# Mutating a nanobody against a bacterial BRO family protein

The target was a bacterial BRO family protein, with this sequence: REFWSARELQPLLGYTEWRKFCDAITRAKASGRNAGHEMSRHIVGAAKVVDLGSGAQRSVEDHHLSRLACYLIAMNGDPRKTEVAEAQTYFA

The starting binder was this nanobody, numbered sequentially along its chain: QVQLQESGGGLVQAGGSLRLSCAASERIVYFKSVGWFRQAPGREREFLAQIRILSGRAYYAESVKDRTTISRDNAKNTVYLEMNNLNADDTGIYFCAAKKATPSDDPNDYDYWGQGTQVTVSS

In silico complex, binder last:
Amino acid sequence: REFWSARELQPLLGYTEWRKFCDAITRAKASGRNAGHEMSRHIVGAAKVVDLGSGAQRSVEDHHLSRLACYLIAMNGDPRKTEVAEAQTYFA
Amino acid sequence: QVQLQESGGGLVQAGGSLRLSCAASERIVYFKSVGWFRQAPGREREFLAQIRILSGRAYYAESVKDRTTISRDNAKNTVYLEMNNLNADDTGIYFCAAKKATPSDDPNDYDYWGQGTQVTVSS
Repeated sequence: REFWSARELQPLLGYTEWRKFCDAITRAKASGRNAGHEMSRHIVGAAKVVDLGSGAQRSVEDHHLSRLACYLIAMNGDPRKTEVAEAQTYFA
Repeated sequence: QVQLQESGGGLVQAGGSLRLSCAASERIVYFKSVGWFRQAPGREREFLAQIRILSGRAYYAESVKDRTTISRDNAKNTVYLEMNNLNADDTGIYFCAAKKATPSDDPNDYDYWGQGTQVTVSS
């Protein structure tokens, strides 16, 4: 089953702060529920291991996102930004 | 941690064509763009082409645009460079490079580089 990592998608959509990106994910959940989707299939809790540059590793919060979730999240972005506009088109 | 690997280099006759591949260790849908560069000995690294991964939109250096094509295959996780009508000036090491982050708007600021593949054009 195809999915996208929220941690990987965040910088592509121009979010520098994880918290603000999580706000966009929350709004995507609301939109999806209002449209009748079971969002637990579309936004799945996960963890991502990241390297700290010294060989050390840390586990951080992540989400595995369906194509629908990515589309709804992209709709919360600024379409004047090229990356956001491209994501909206790609995931539509 | 992102690794890029070029392939498809080697010896090519003048007037011939090349097709290079750039395979990525991560899904390329996470990249903003992938570009191709080349470097002849004693010269500066030269931009050839760039593709924006999600849209597929391509940009080319004026010097090569009439004989060069960049493309991507998201399913195979690979970006390609095709160049026709080769001549001796095309000899060099060809590199692919990828940009993932957006904090810098510099279009030539690439985050990851491959090791390069040698292309040698013979007469």

The structures and binding changes I describe were all predicted by computation, not observed in an experiment.

## 1. E26->V + Y30->S

On the first prediction, E26->V + Y30->S made binding much weaker. Both positions lay in the binder's CDR1 loop. Y30 had rested against target W4 and E8 and hydrogen-bonded to the backbone of target S5, while E26 had sat near the like charge of target E8. The variant could not be placed reliably. I suspect that losing the ring outweighed any relief from repulsion, though the mutations were not separated. The starting design remained the parent.

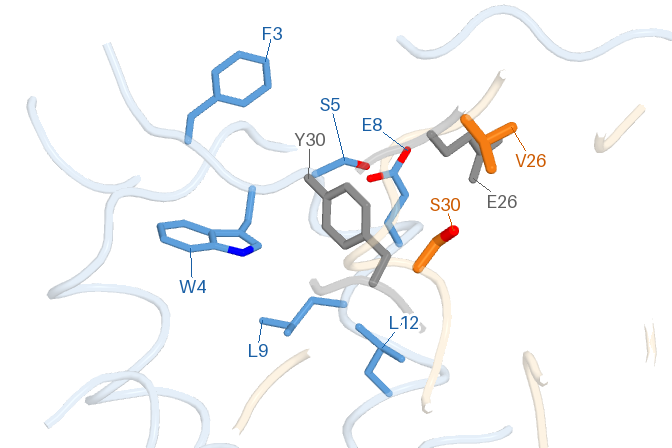
E26->V + Y30->S near target W4, S5 and E8, with old side chains gray, new ones orange and target residues blue. Dashes in these pictures mark polar contacts in a single prediction; a bond that most other predictions lack is treated as absent in the text.

## 2. F31->L

The predicted verdict on F31->L in the binder was that binding worsened. This CDR1 phenylalanine had only grazed target L12, yet with leucine there was no convincing bound arrangement. So light a contact hardly explains the result, although the ring may have helped shape the loop. The parent stayed as it was.

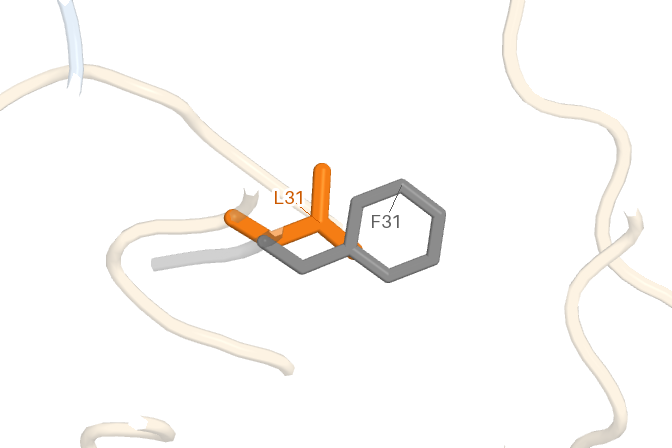
F31->L in the binder, with no target residue near enough to be drawn.

## 3. V29->D + Y110->F

When V29->D + Y110->F was introduced into the parent, predicted binding improved greatly. In CDR1, V29 had merely brushed target W4, L12 and Y90. Aspartate settled against target W4 and Y90 and hydrogen-bonded to both. Notice the chemistry: an indole NH and a phenolic hydroxyl are natural donors for a carboxylate.

Binder position 110, in CDR3, had no lasting target contact before or after, so D29 was the likelier cause, though it was not tested alone. This variant became the parent, carrying both mutations forward.

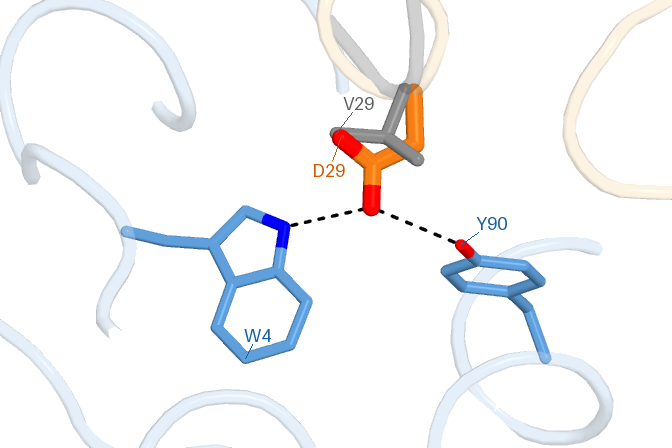
V29->D beside target W4 and Y90.

## 4. L54->M

Consider L54->M, which improved computed binding. In the binder's CDR2, leucine had lain against target L12, E86, A87 and Y90. Methionine gave up L12, kept the others and reached target F91. Its longer, unbranched side chain probably followed this largely nonpolar stretch of helix more closely. M54 joined the parent.

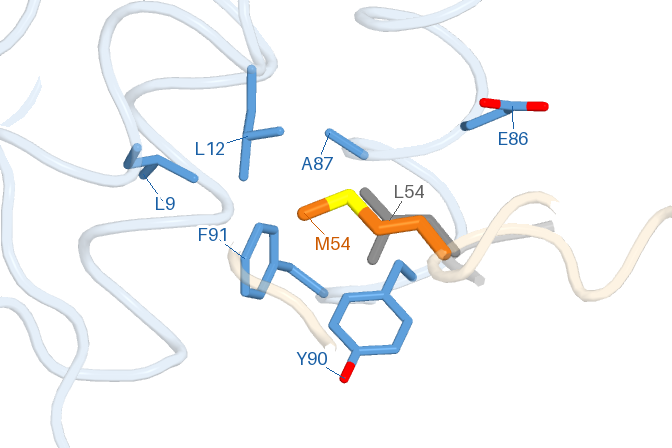
L54->M among target L12, E86, A87, Y90 and F91.

## 5. K32->R + P103->V

Following K32->R + P103->V, predicted affinity increased over that of the parent. There, K32 in CDR1 had only skimmed target L12. Arginine hydrogen-bonded to the backbone of that leucine and leaned on both it and target E83, plausibly helped by its reach and its broad guanidinium group. Binder Y30 also gained packing against target S5.

Position 103 in CDR3 made no consistent target contact either way, but I cannot exclude an effect of replacing proline on loop shape. Both mutations passed into the new parent.

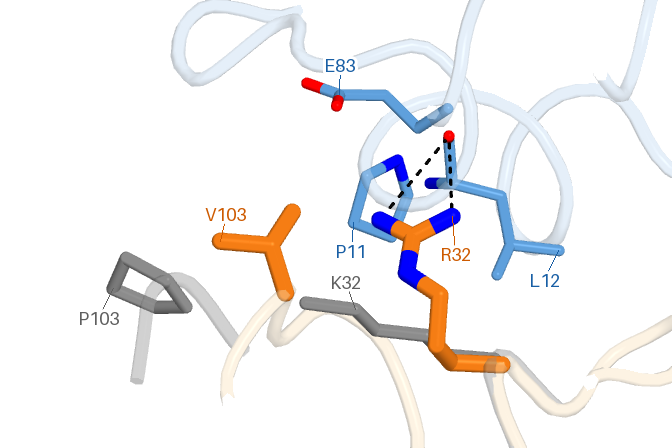
K32->R + P103->V with target P11, L12 and E83.

## 6. Y30->R

Here's my read on Y30->R: a large loss in predicted affinity. Arginine formed a salt bridge with target E8, but gave up the tyrosine's packing on target W4, S5 and E8 and its backbone hydrogen bond. Binder D29 and R32 also lost their hydrogen bonds to target W4 and L12, respectively. Binder R27 gained one to the backbone of target F3, but the new polar contacts apparently could not replace the ring. The parent kept Y30.

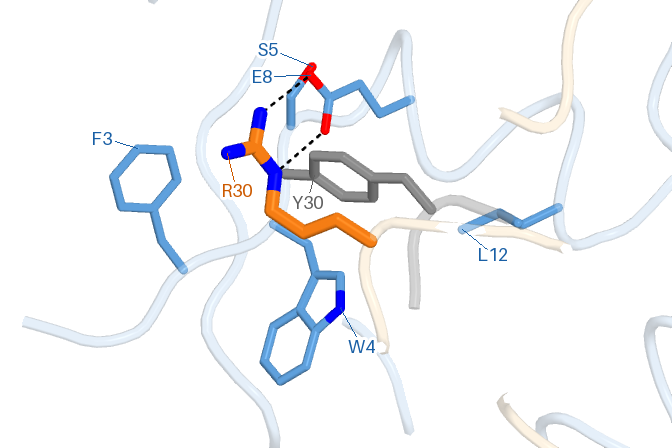
Y30->R near target F3, W4, S5 and E8.

## 7. D29->V + A101->Y

As modelled, D29->V + A101->Y made binding far weaker, and no dependable complex emerged. Valine could not supply the hydrogen bonds that binder D29 had made to target W4 and Y90. In CDR3, the small A101 had nestled against target P11, where tyrosine may have been too bulky. Either mutation could have done the damage, and neither was kept.

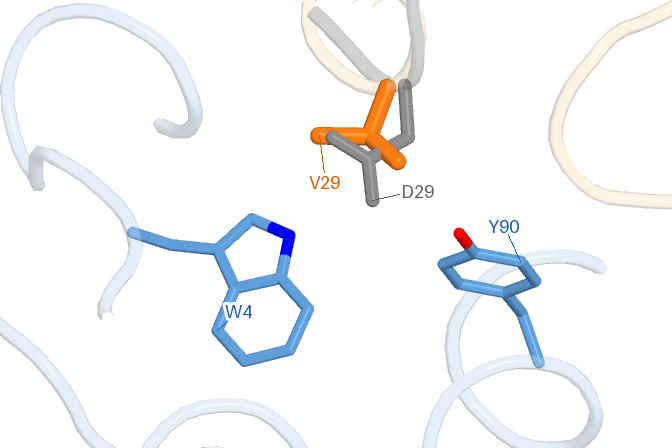
D29->V beside target W4 and Y90, with the variant laid onto the parent's pose.

## 8. D29->V + M54->L

For D29->V + M54->L, the computed verdict was much worse binding. Both binder positions returned to their starting residues, and the variant's placement became uncertain. Leucine had been less favorable than methionine before, but not drastically so. I therefore infer that losing the aspartate's bonds to target W4 and Y90 added to the cost. The parent stood.

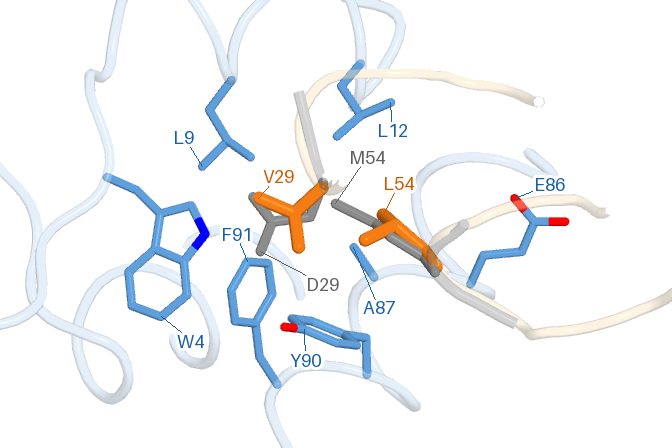
D29->V + M54->L with target W4, E86, A87, Y90 and F91.

## 9. M54->I + A101->S

When M54->I + A101->S went into the parent, predicted binding was greatly weakened, leaving no trustworthy structure to inspect. Isoleucine branches near the backbone and may have fitted poorly where methionine had reached target F91. Serine put a hydroxyl where alanine had met the nonpolar ring of target P11. Their separate effects were unknown, and both were dropped.

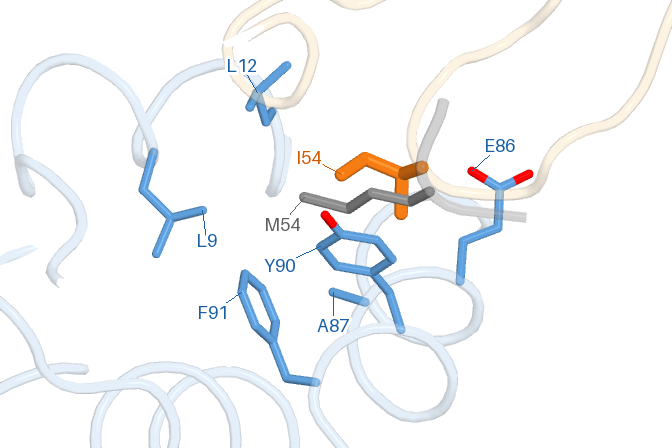
M54->I among target E86, A87, Y90 and F91.

## 10. D29->W + M54->W

Now take D29->W + M54->W, which sharply worsened modelled binding. The binder found no well-defined position on the target. One tryptophan replaced the hydrogen-bond acceptor facing target W4 and Y90, and the other put a rigid double ring where methionine had lain along the target helix. Crowding at either site was plausible, though not demonstrated. The parent was unchanged.

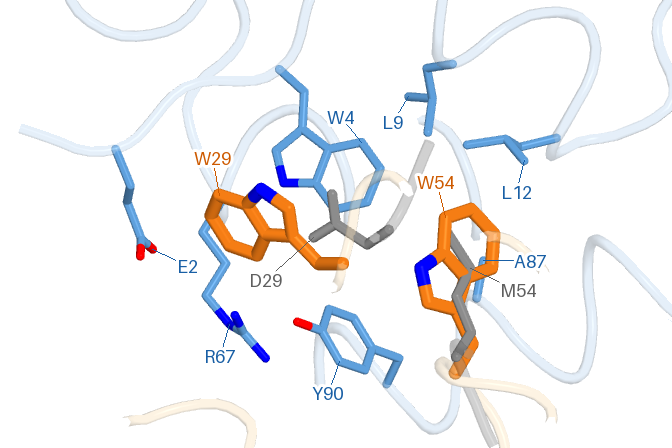
D29->W + M54->W near target W4, L12, A87 and Y90.

## 11. M54->R

After M54->R, expected affinity fell far below the parent's. You might have imagined arginine pairing with target E86, but no credible complex appeared. Methionine had also touched target A87, Y90 and F91, and burying a charge among those side chains was probably costly. The parent retained M54.

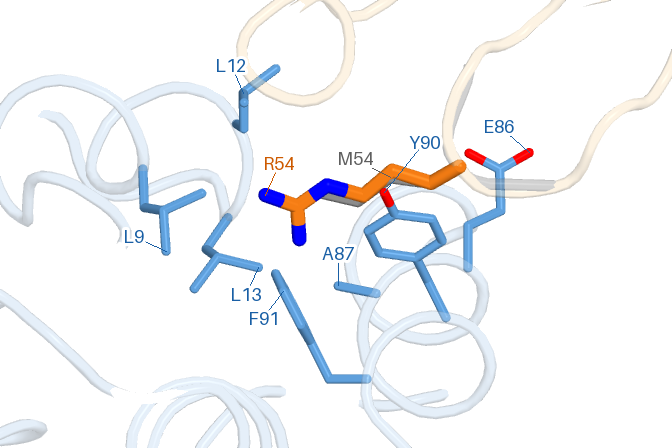
M54->R among target E86, A87, Y90 and F91, with the variant superimposed on the parent's pose.

## 12. D29->N + I53->M

By this prediction, D29->N + I53->M made binding much weaker, and the bound geometry was unresolved. Asparagine is close to aspartate in size, but it is neutral and trades an acceptor oxygen for a donor group, which may have suited target W4 and Y90 less well. Binder I53 had made no persistent target contact, yet it could have supported CDR2, so I cannot blame position 29 alone. Neither mutation went forward.

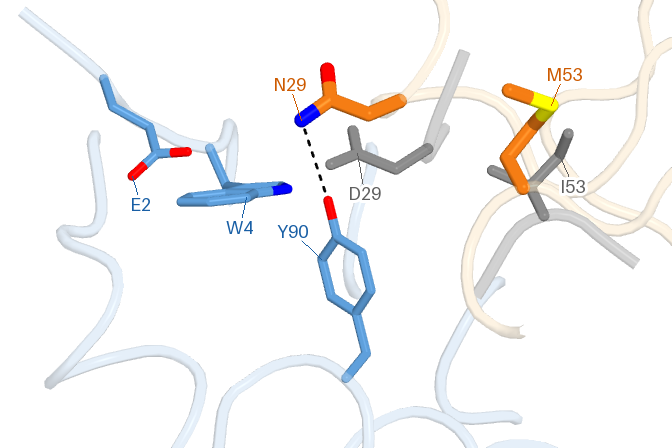
D29->N + I53->M with target E2, W4 and Y90.

## 13. F31->W

The calculation had F31->W making binding far weaker. Like phenylalanine, tryptophan only grazed target L12, and the changes came elsewhere. Binder R27 and K100 lost their salt bridges to target E2 and E8, respectively, although other contacts appeared, including a bridge from binder R32 to target E83. Since the smaller leucine had also fared poorly, I infer that F31 helped hold CDR1 in shape. It stayed in the parent.

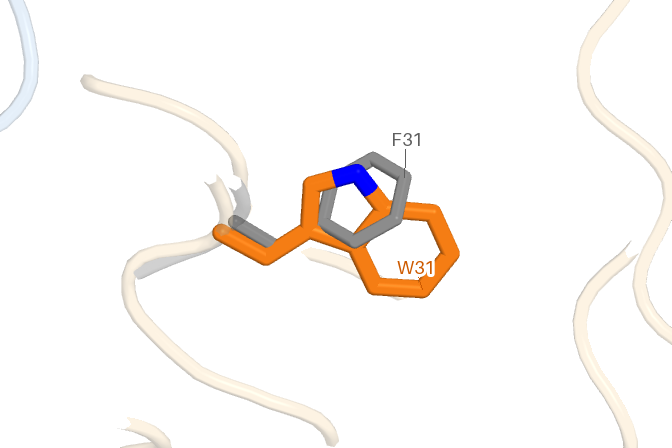
F31->W in the binder, with no target residue close enough to show.

## 14. R52->K + S55->R

The modelled verdict on R52->K + S55->R was worse binding. Both CDR2 residues had engaged target E86, R52 through a salt bridge and S55 through a hydrogen bond and packing. In the variant, R55 took over the bridge, K52 had no stable partner on the target, and binder M54 lost its contact with E86. Moving the bridge seemed a poor trade for the original arrangement, which the parent kept.

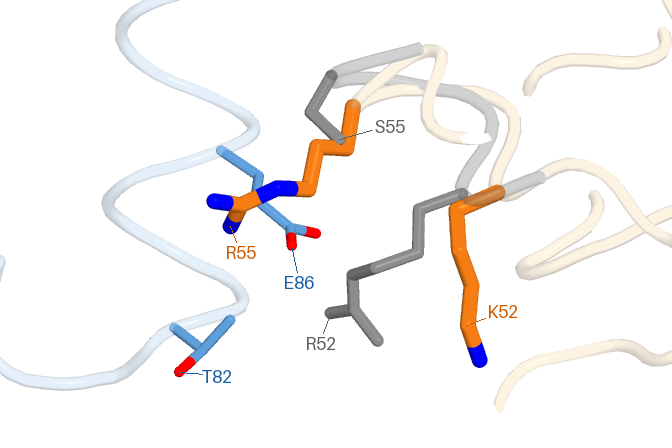
R52->K + S55->R beside target T82 and E86.

## 15. D29->E

With D29->E introduced into the parent, computed binding weakened severely. Glutamate still touched target W4 and hydrogen-bonded to target Y90, but it lost the bond to W4 and the packing on Y90, and it approached the negative charge of target E2. Among other shifts, binder R27 lost its salt bridge to E2. The charge was unchanged, so one extra methylene had apparently put it in a less favorable place. D29 remained.

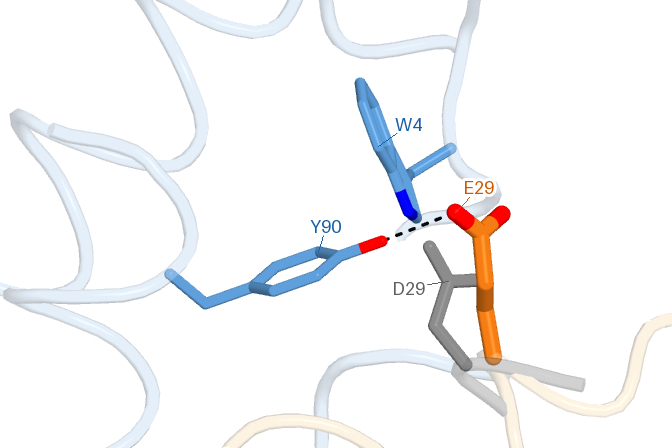
D29->E next to target W4 and Y90.

## 16. R32->K + M54->L

Consider next R32->K + M54->L, which worsened predicted binding. Lysine made only glancing contact with target L12 and E83 and lacked arginine's backbone hydrogen bond. Leucine regained target L12 but no longer reached target F91. These reversions fitted the idea that reach mattered at both binder positions, without telling us how the cost was divided. The parent was retained.

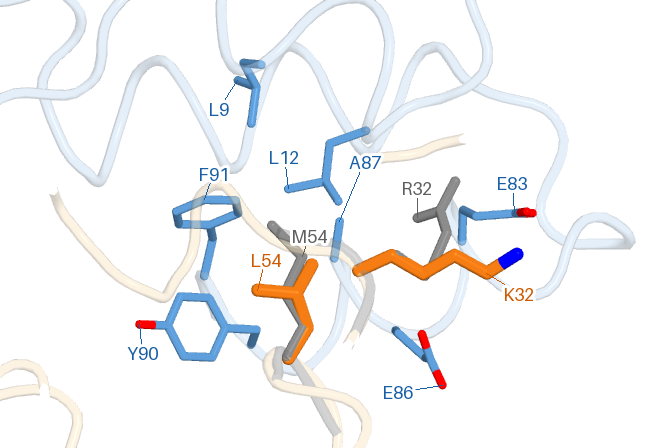
R32->K + M54->L with target L12, E83, Y90 and F91.

## 17. S55->N

Relative to the parent, modelled affinity decreased following S55->N. Asparagine touched and hydrogen-bonded to target E86 just as serine had, so the local contacts did not explain the result. Binder R32 did lose its bond to the backbone of target L12, perhaps because the larger residue nudged the whole binder. Serine stayed.

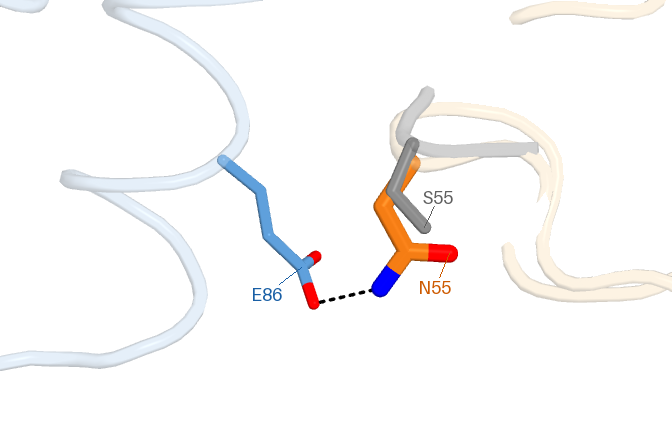
S55->N beside target E86.

## 18. Y30->W

My read on Y30->W was a steep loss in computed affinity. Tryptophan covered target W4, S5 and E8, extended to target F3, and moved the backbone hydrogen bond from S5 to F3. Some neighbors gained contacts too. However, binder R32 lost its bond to target L12, and target E86 lost both its packing with binder M54 and its hydrogen bond with binder S55. The bigger ring may have enlarged one part of the interface at another's expense. Y30 was kept.

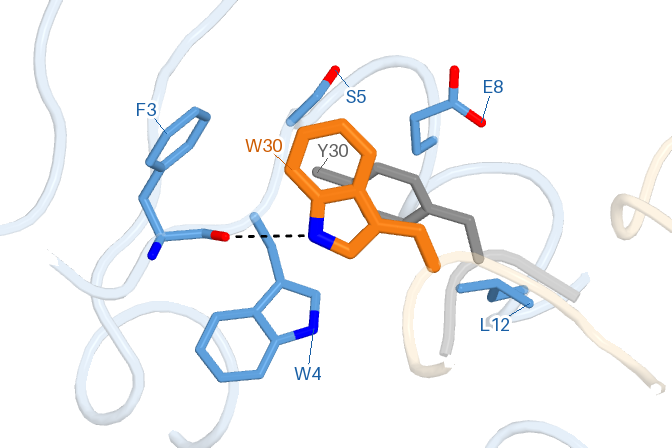
Y30->W among target F3, W4, S5 and E8.

## 19. D29->S + S55->G

On this prediction, D29->S + S55->G made binding much weaker, with no clear placement on the target. Serine at binder position 29 probably could not span target W4 and Y90 as the carboxylate had, and glycine at 55 removed the hydroxyl that had bonded to target E86. Either loss could have mattered, and neither mutation was adopted.

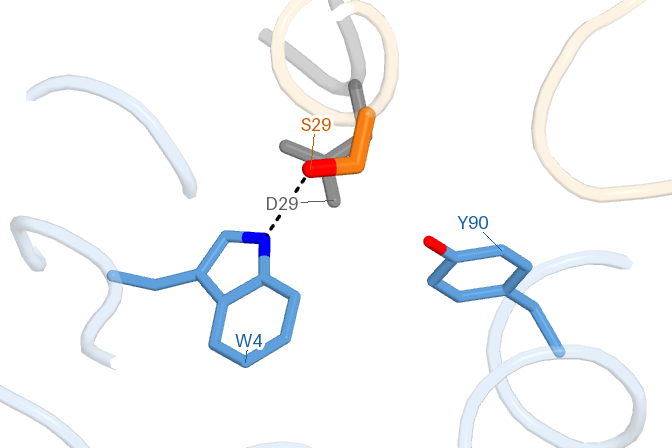
D29->S near target W4 and Y90.

## The overall best design

The best design was variant 5, which carried V29->D + K32->R + L54->M + P103->V + Y110->F relative to the start. It was predicted to bind far better than the starting nanobody, and its interface was modelled with confidence.

Its sequence was: QVQLQESGGGLVQAGGSLRLSCAASERIDYFRSVGWFRQAPGREREFLAQIRIMSGRAYYAESVKDRTTISRDNAKNTVYLEMNNLNADDTGIYFCAAKKATVSDDPNDFDYWGQGTQVTVSS

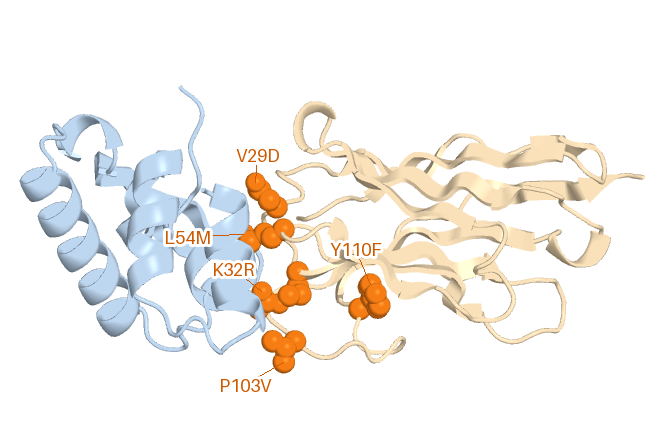
The whole final complex, with the target pale blue, the binder pale orange and the side chains that differ from the start as orange spheres.

So what did this target want from a binder? In CDR1, the predictions favored a short carboxylate, D29, to accept hydrogen bonds from target W4 and Y90, and a tyrosine-sized ring, Y30, against target W4, S5 and E8. They favored keeping F31, probably for loop support, with R32 reaching target L12 and E83. In CDR2, they favored the flexible, nonpolar M54 against target A87, Y90 and F91, with R52 and the small, polar S55 holding target E86.

Around that core, binder R27 and K100 paired with target E2 and E8, binder A101 met target P11, and framework N74 hydrogen-bonded to target Y90. None of these was tested alone, nor were binder V103 and F110, which made no steady contact.

The predictions argued against lengthening the acid at binder position 29, putting arginine at 30 or 54, resizing the side chain at 31, and adding bulk at 30 or 55. Above all, they favored side chains that let CDR1 and CDR2 engage together, since an extra salt bridge or a broader ring did not pay when contacts elsewhere came undone.